# A nanobody against a Dyadobacter DUF2642 protein

A small protein surface on which charged, polar and nonpolar side chains lie close together poses a problem of fit. A binder gains by covering the nonpolar groups, but in doing so it strips water from their polar neighbours, which then need new hydrogen-bond partners. Its loops must meet both demands at once, without strain and without paying too much for their lost freedom.

The target here is a DUF2642 domain-containing protein from Dyadobacter, or possibly one domain of it, and the binder is a nanobody (VHH) of 125 residues. All structures and binding outcomes below come from computation, and none has been measured.

Target sequence: MSKRLVRISSTQLSAQLQSLVKQEITAVLNNGKTYFGTLASFNENSLVIEDTRSHPHTLVISELYEVVYDANSALNINS

Starting nanobody: QVQLQESGGGLVQAGGSLRLSCAASGRTDSIYFMGWFRQAPGKEREFVATIDLILDETYYTDSVKGRFTISRDNAKNTVYLQMNSLKPDDTAVYYCAAARGSGGGELTESEADYWGQGTQVTVSS

Folding the sequences together gives this model.
């Protein structure tokens, strides 16, 4: 299956988070750290990503560089 | 593979209080939202309250604000709905709901992944 990666900058992220709930995403932080998992929840300041071992991670949105997801996978993993 | 069990319903006079409980069992480690809906006779099921189990945020429908409080236990497997100043209009079957994810405030019925069987609350005048 080919991937079609979509990158959402931190400035555009709030408008798109609702559509990403329960989808697999990669969150890239400004410090270069990355988290892969499923978007579980968010508020105006934070989002929660569930990793592949079902462990939640709370990330501060202002510390994000971008979020990446595979548009071809819709609610699927990014392979 | 998640089971929800409500308890605490019953008959109470207007102005009274009840506390509902909902215990989750099974594969609960990916449940991040729990909440309550209610359905009065002849009406559609409506949102009452939800809690985000990770961010610890609560949301309520307007008609219950200030009277109902949702809370949870430390293990995040049981939620409670404390219902005070009950009115006859609160009479309904109350359903516990749980979700693997939600965003932006209240839990929608379509976002709920698991449902309990409901518990009857009847408020007499």

Residues are numbered sequentially along each chain, not by an antibody scheme, and CDR1, CDR2 and CDR3 are the nanobody's recognition loops. Each mutant is made from, and compared with, the baseline, meaning the best design up to that point. The first baseline is the starting nanobody, which cannot be placed on the target with confidence.

## The CDR1 and CDR3 loops

Here R100K, in the binder's CDR3, is examined. Predicted binding to the target is essentially unaffected, and the baseline keeps its arginine. Lysine preserves the positive charge and much of the reach, while exchanging a flat guanidinium group for a compact ammonium group. Neither design has a dependable position on the target, so no partner can be assigned to either side chain.

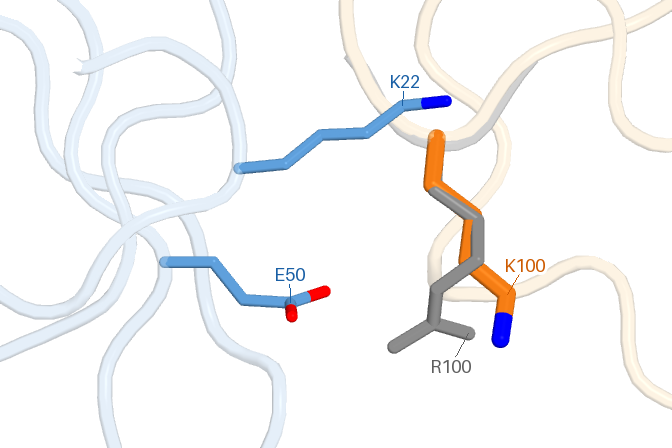
R100K is shown with target residues K22 and E50, with the old side chain in gray, the new one in orange and the target's residues in blue. Only one of the repeated predictions is pictured each time, with dashes for its possible hydrogen bonds; only those that persist from model to model count as bonds in the text.

If the binder is given Y32R, in CDR1, it will likely bind the target worse. Tyrosine offers a rigid aromatic face and a hydroxyl that can donate or accept a hydrogen bond, whereas arginine is flexible and charged. Losing the ring or gaining the charge could be responsible, but the complex is too uncertain, before and after, to distinguish them.

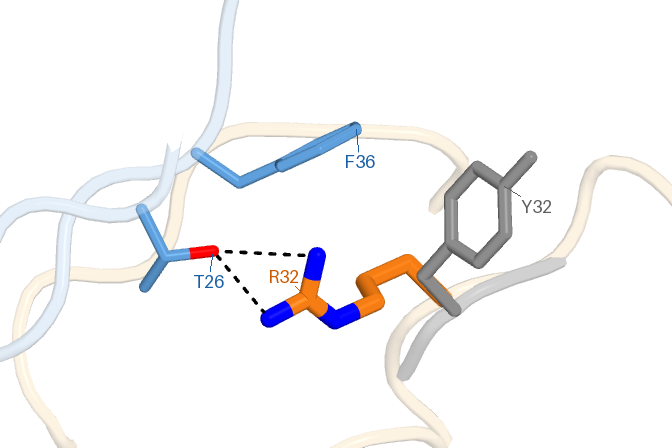
Y32R is shown with target residues T26 and F36, with the old binder laid onto the new pose.

Carrying R100L, the binder is predicted to be impaired in binding relative to the baseline. Leucine puts a shorter, branched hydrocarbon at this CDR3 position. There are no trustworthy contacts to compare, but the tolerance of lysine suggests that positive charge, length or both are useful here.

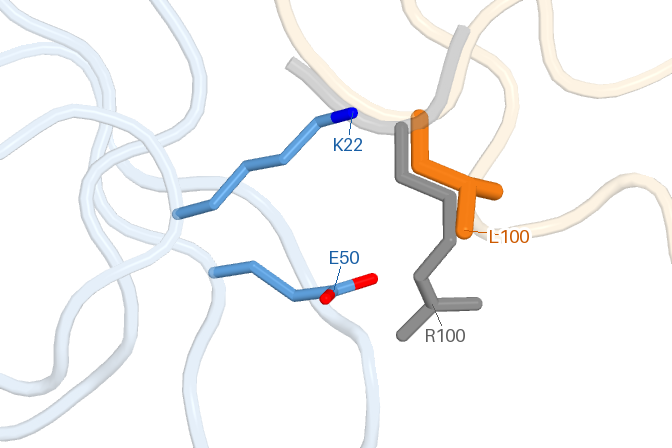
R100L is shown with target residues K22 and E50.

The CDR1 replacement S30A is classed as affinity-reducing in the prediction. Alanine is serine without its hydroxyl, so the side chain stays small but can no longer form a hydrogen bond. A lost polar interaction is a reasonable inference, although neither design is placed well enough to show one.

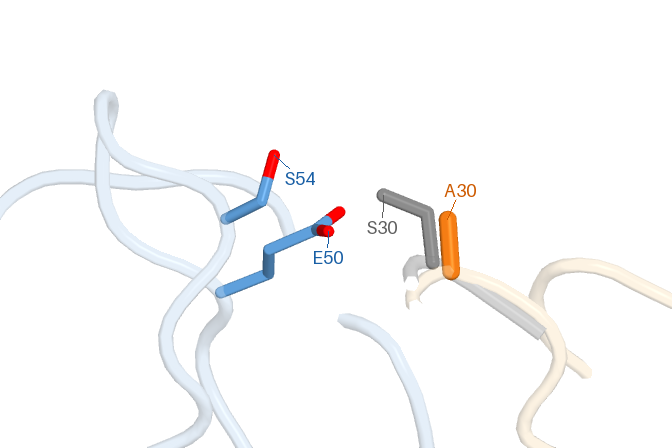
S30A is shown with target residues E50 and S54.

Once G101S is introduced into CDR3, the modelled interaction between binder and target weakens. Glycine allows backbone angles that are costly for other residues, and it fits where there is no room for a side chain. Serine may interfere with either property, but the binding geometry remains unresolved, and so does the cause.

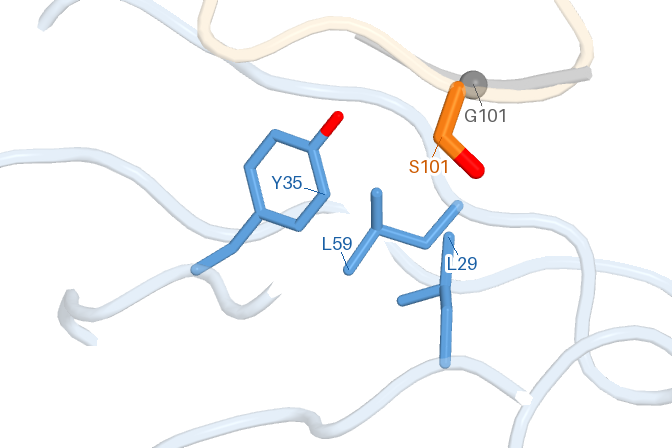
G101S is shown with target residues L29, Y35 and L59, with the old binder laid onto the new pose.

Here S102I, at the adjacent CDR3 position, is examined. Computed binding is diminished by it. A small polar residue gives way to a bulkier nonpolar one whose branch lies next to the backbone. Crowding or a restricted loop shape could account for the loss, though no reliable contacts are available to support either.

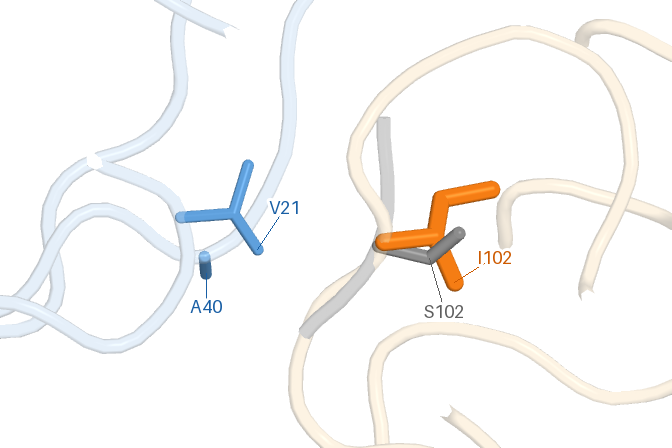
S102I is shown with target residues V21 and A40.

Given G103Y, the binder will likely hold the target less well. This replacement adds a large aromatic group to CDR3 and removes some backbone freedom. Such a ring pays its way only if it finds a complementary surface, and this mutant, like the baseline, settles into no convincing arrangement with the target.

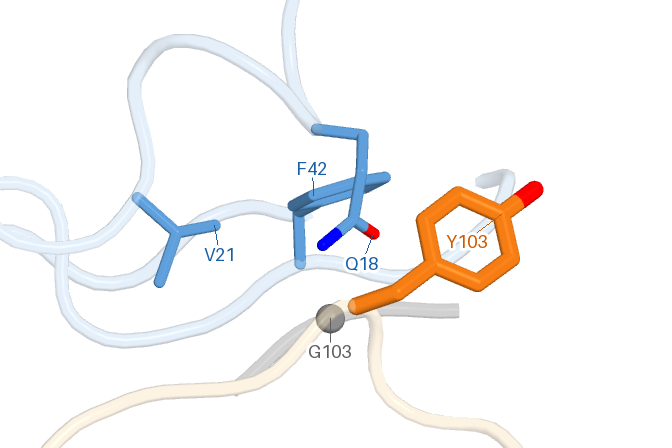
G103Y is shown with target residues Q18, V21 and F42.

With R100E in CDR3, the binder is expected to bind more weakly than the baseline. Glutamate reverses the charge, and again the docking is too doubtful to interpret. Since lysine is tolerated while leucine and glutamate are not, the simplest reading is a preference for a long, positive side chain. The starting nanobody remains the baseline.

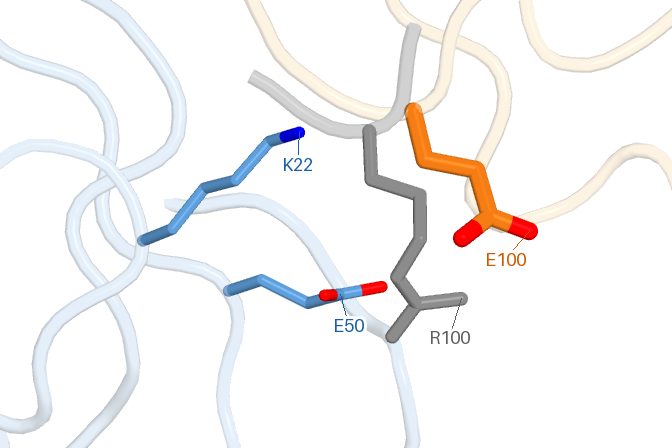
R100E is shown with target residues K22 and E50.

The CDR3 replacement G104Y is classed as affinity-enhancing in the prediction. Whereas the glycine design has no well-defined placement, the mutant does: binder Y104 makes a backbone hydrogen bond to Q18, in a target helix, and rests against target F42 and N43, where a strand runs into a loop. A side chain here plausibly supplies packing that glycine cannot, and it may also steady a glycine-rich loop. G104Y is carried forward into the new baseline.

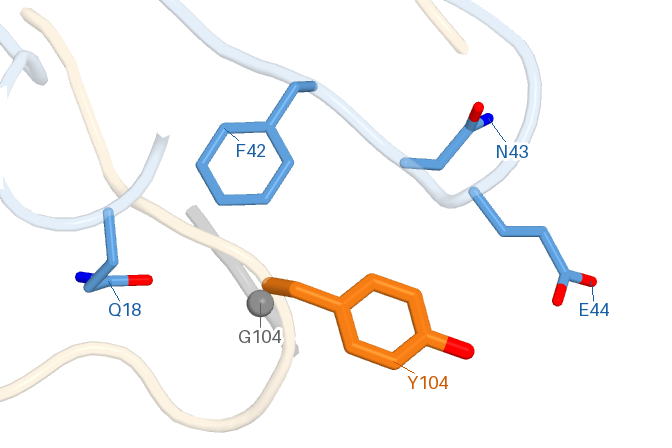
G104Y is shown with target residues Q18, F42, N43 and E44.

## CDR2 and the charged residues of CDR3

Once L55I is introduced into CDR2, the predicted interaction weakens sharply. In the baseline, binder L55 nestles against target F42, N43 and V48, a largely nonpolar patch well suited to leucine. With isoleucine, the complex can no longer be modelled with confidence. The two residues are isomers of similar hydrophobicity, so shape is the likely issue: moving the branch next to the backbone changes both the outline of the side chain and the conformations it prefers.

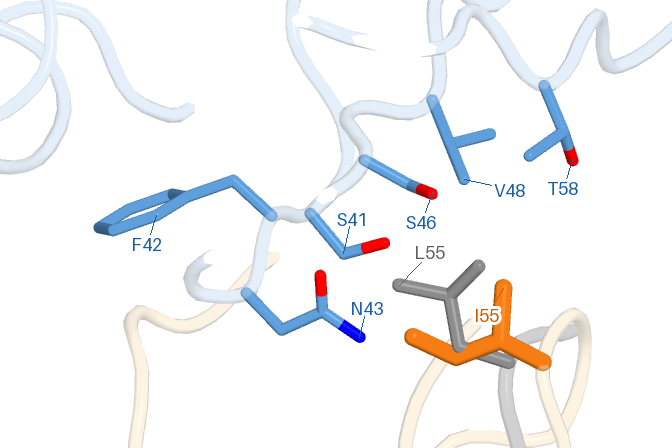
L55I is shown with target residues S41, F42, N43, S46, V48 and T58.

Here D113E, in CDR3, is examined. Modelled binding is greatly diminished by it. Binder D113 forms a salt bridge with K22 on a target strand, while the glutamate mutant has no assured position on the target. Glutamate keeps the negative charge and adds just one methylene group. Charge alone therefore seems insufficient, and the placement of the carboxylate, or the effect of aspartate on the loop, probably matters too.

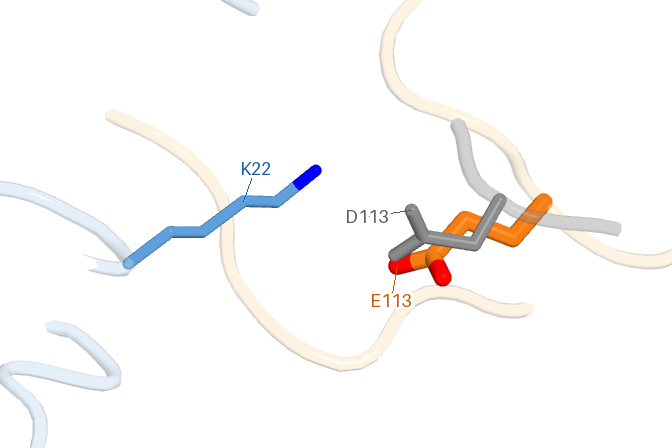
D113E is shown with target residue K22.

If the binder is given L55E, it will likely bind the target far worse. The leucine that lies against target F42, N43 and V48 is gone, and no credible binding arrangement remains. A carboxylate is costly to remove from water, and phenylalanine and valine offer it little in return. Taken with the isoleucine result, this suggests that the patch selects for shape and probably for nonpolar character as well.

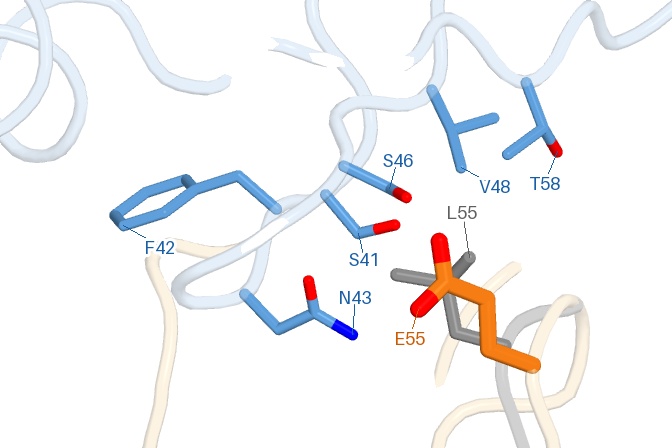
L55E is shown with target residues including F42, N43 and V48, with the mutant laid onto the earlier design's pose.

Carrying R100Y, the binder is severely impaired in computed binding relative to the baseline. In this baseline, binder R100 has an identifiable partner, forming a salt bridge with target E50. Tyrosine cannot supply the positive charge, and the mutant's placement becomes uncertain. The pairing offers one explanation for the whole series at this position, in which only lysine is tolerated, although the earlier replacements belong to the starting background.

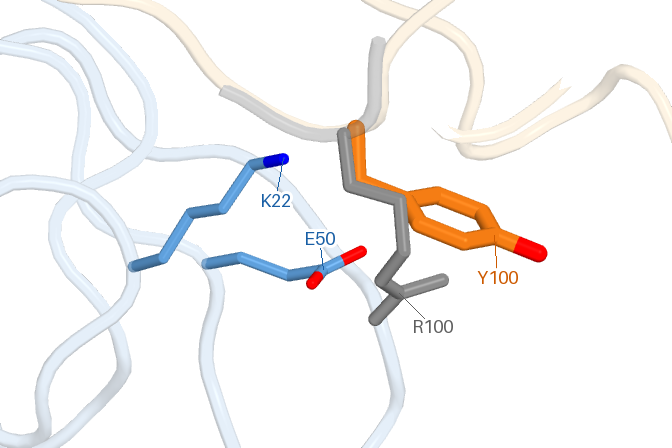
R100Y is shown with target residues K22 and E50.

The prediction marks D113R as strongly affinity-reducing. The binder aspartate that pairs with target K22 becomes a long, positive residue, and the complex loses its definition. Repulsion from the lysine may contribute, but glutamate also fares very badly here, so the loss of aspartate's particular geometry may be enough. The baseline still carries G104Y alone.

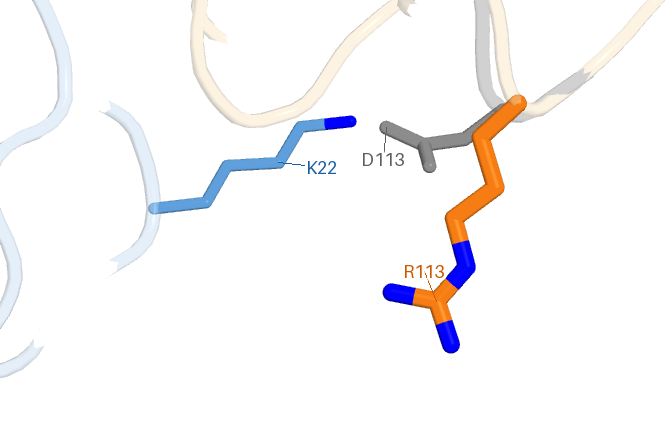
D113R is shown with target residue K22, with the mutant laid onto the earlier design's pose.

## Along the target strand from A40 to F42

Once Y104K is introduced into CDR3, the predicted interaction strengthens greatly. Binder K104 retains the backbone hydrogen bond to target Q18 and the packing against F42, while the tyrosine's contact with N43 disappears. An aromatic ring is evidently unnecessary, perhaps because the methylene chain of lysine can also lie along a phenyl ring. Attraction to the nearby target E44 is conceivable, but no such salt bridge is identified, and the contacts do not explain the size of the gain. K104 passes into the baseline.

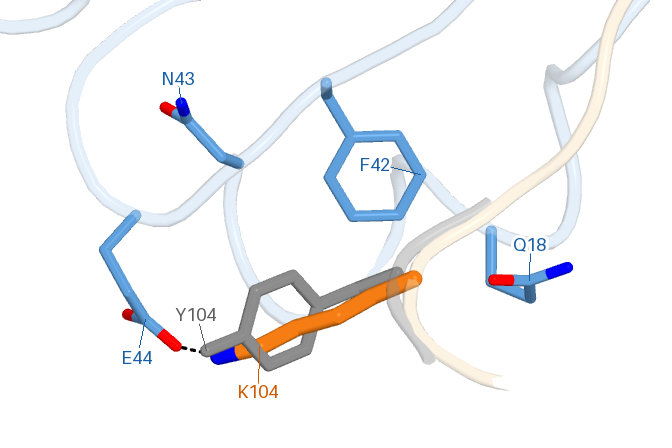
Y104K is shown with target residues Q18, F42, N43 and E44.

Here S102A, also in CDR3, is examined. Predicted binding is enhanced by it. Serine and alanine both make a main-chain hydrogen bond to the main chain of target A40, so the contacts alone do not reveal the advantage. Where backbones approach so closely, a hydroxyl may lose water without finding a partner, a cost that alanine avoids. Limited room would also fit the poorer result for isoleucine in the starting background. A102 joins K104 in the baseline.

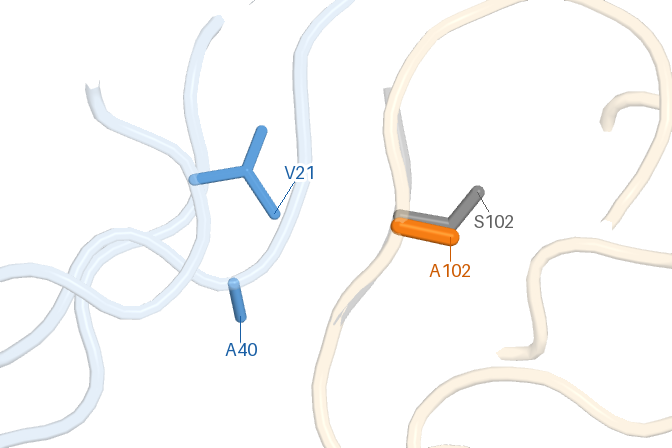
S102A is shown with target residues V21 and A40.

If the binder is given F33Y, in CDR1, it will likely bind the target much worse, and the baseline keeps phenylalanine. Both rings sit against target S41, so the contacts leave this large loss unexplained. The only chemical difference is a hydroxyl at the tip of the ring, which may crowd its surroundings or become buried without a hydrogen-bond partner.

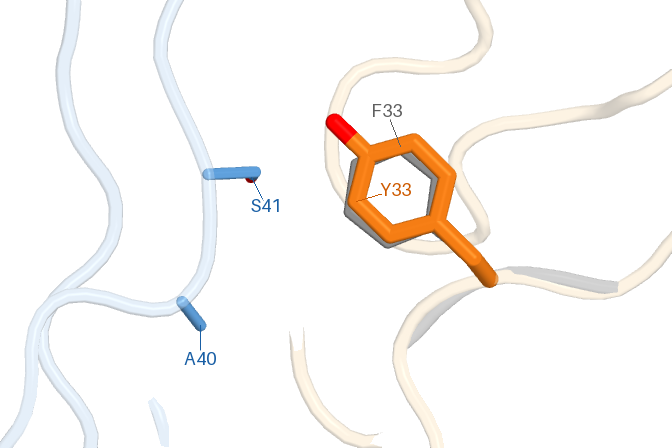
F33Y is shown with target residues A40 and S41.

## The interface as a whole

The best design overall is S102A/G104K, which is predicted to bind far better than the starting nanobody and has a confidently modelled interface.

Final nanobody: QVQLQESGGGLVQAGGSLRLSCAASGRTDSIYFMGWFRQAPGKEREFVATIDLILDETYYTDSVKGRFTISRDNAKNTVYLQMNSLKPDDTAVYYCAAARGAGKGELTESEADYWGQGTQVTVSS

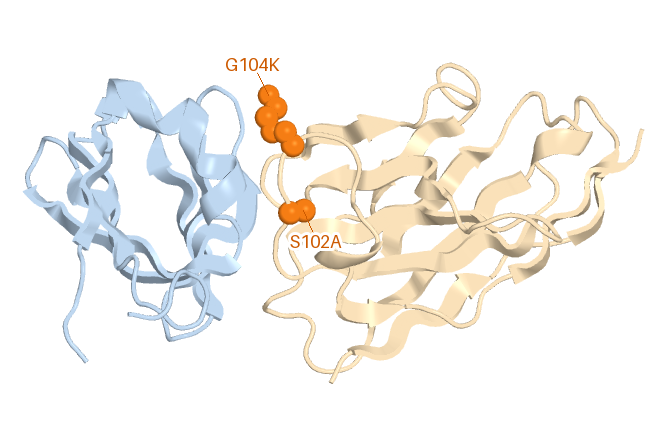
The whole final complex is shown with the target in pale blue, the binder in pale orange and the side chains changed by S102A/G104K as orange spheres.

In this model, all three loops engage a site built mostly of target strands. In CDR1, S30 and Y32 hydrogen-bond to target E50, and Y32 also lies against target A40, E50 and P56, which in hindsight may explain the losses with S30A and Y32R. In CDR2, I54 covers target V48 and P56 beside the patch occupied by L55, while D52 and E57 hydrogen-bond to target S41 and N43, respectively. CDR3 reaches target A40 through A102, Q18 and F42 through K104, and K22 through the D113 salt bridge and a backbone hydrogen bond involving E111. The earlier salt bridge between binder R100 and target E50 is not among the final contacts, so its role is less certain.

For this target, the predictions favor a small residue at binder position 102, with alanine the best of those tried, and a side chain at 104 that can lie against target F42, with lysine well ahead of tyrosine. They favor leucine at 55 for the nonpolar patch, aspartate at 113 opposite target K22, phenylalanine at 33, and the hydroxyl-bearing S30 and Y32 beside target E50. They also support keeping a positive side chain at 100 and, on the thinner evidence of one replacement each, glycine at 101 and 103. They disfavor bulk at 102, a carboxylate at 55 and charge reversal at 100 or 113. Even the close substitutes L55I, D113E and F33Y are best avoided, since each carries a large predicted cost at a position where exact shape appears to count.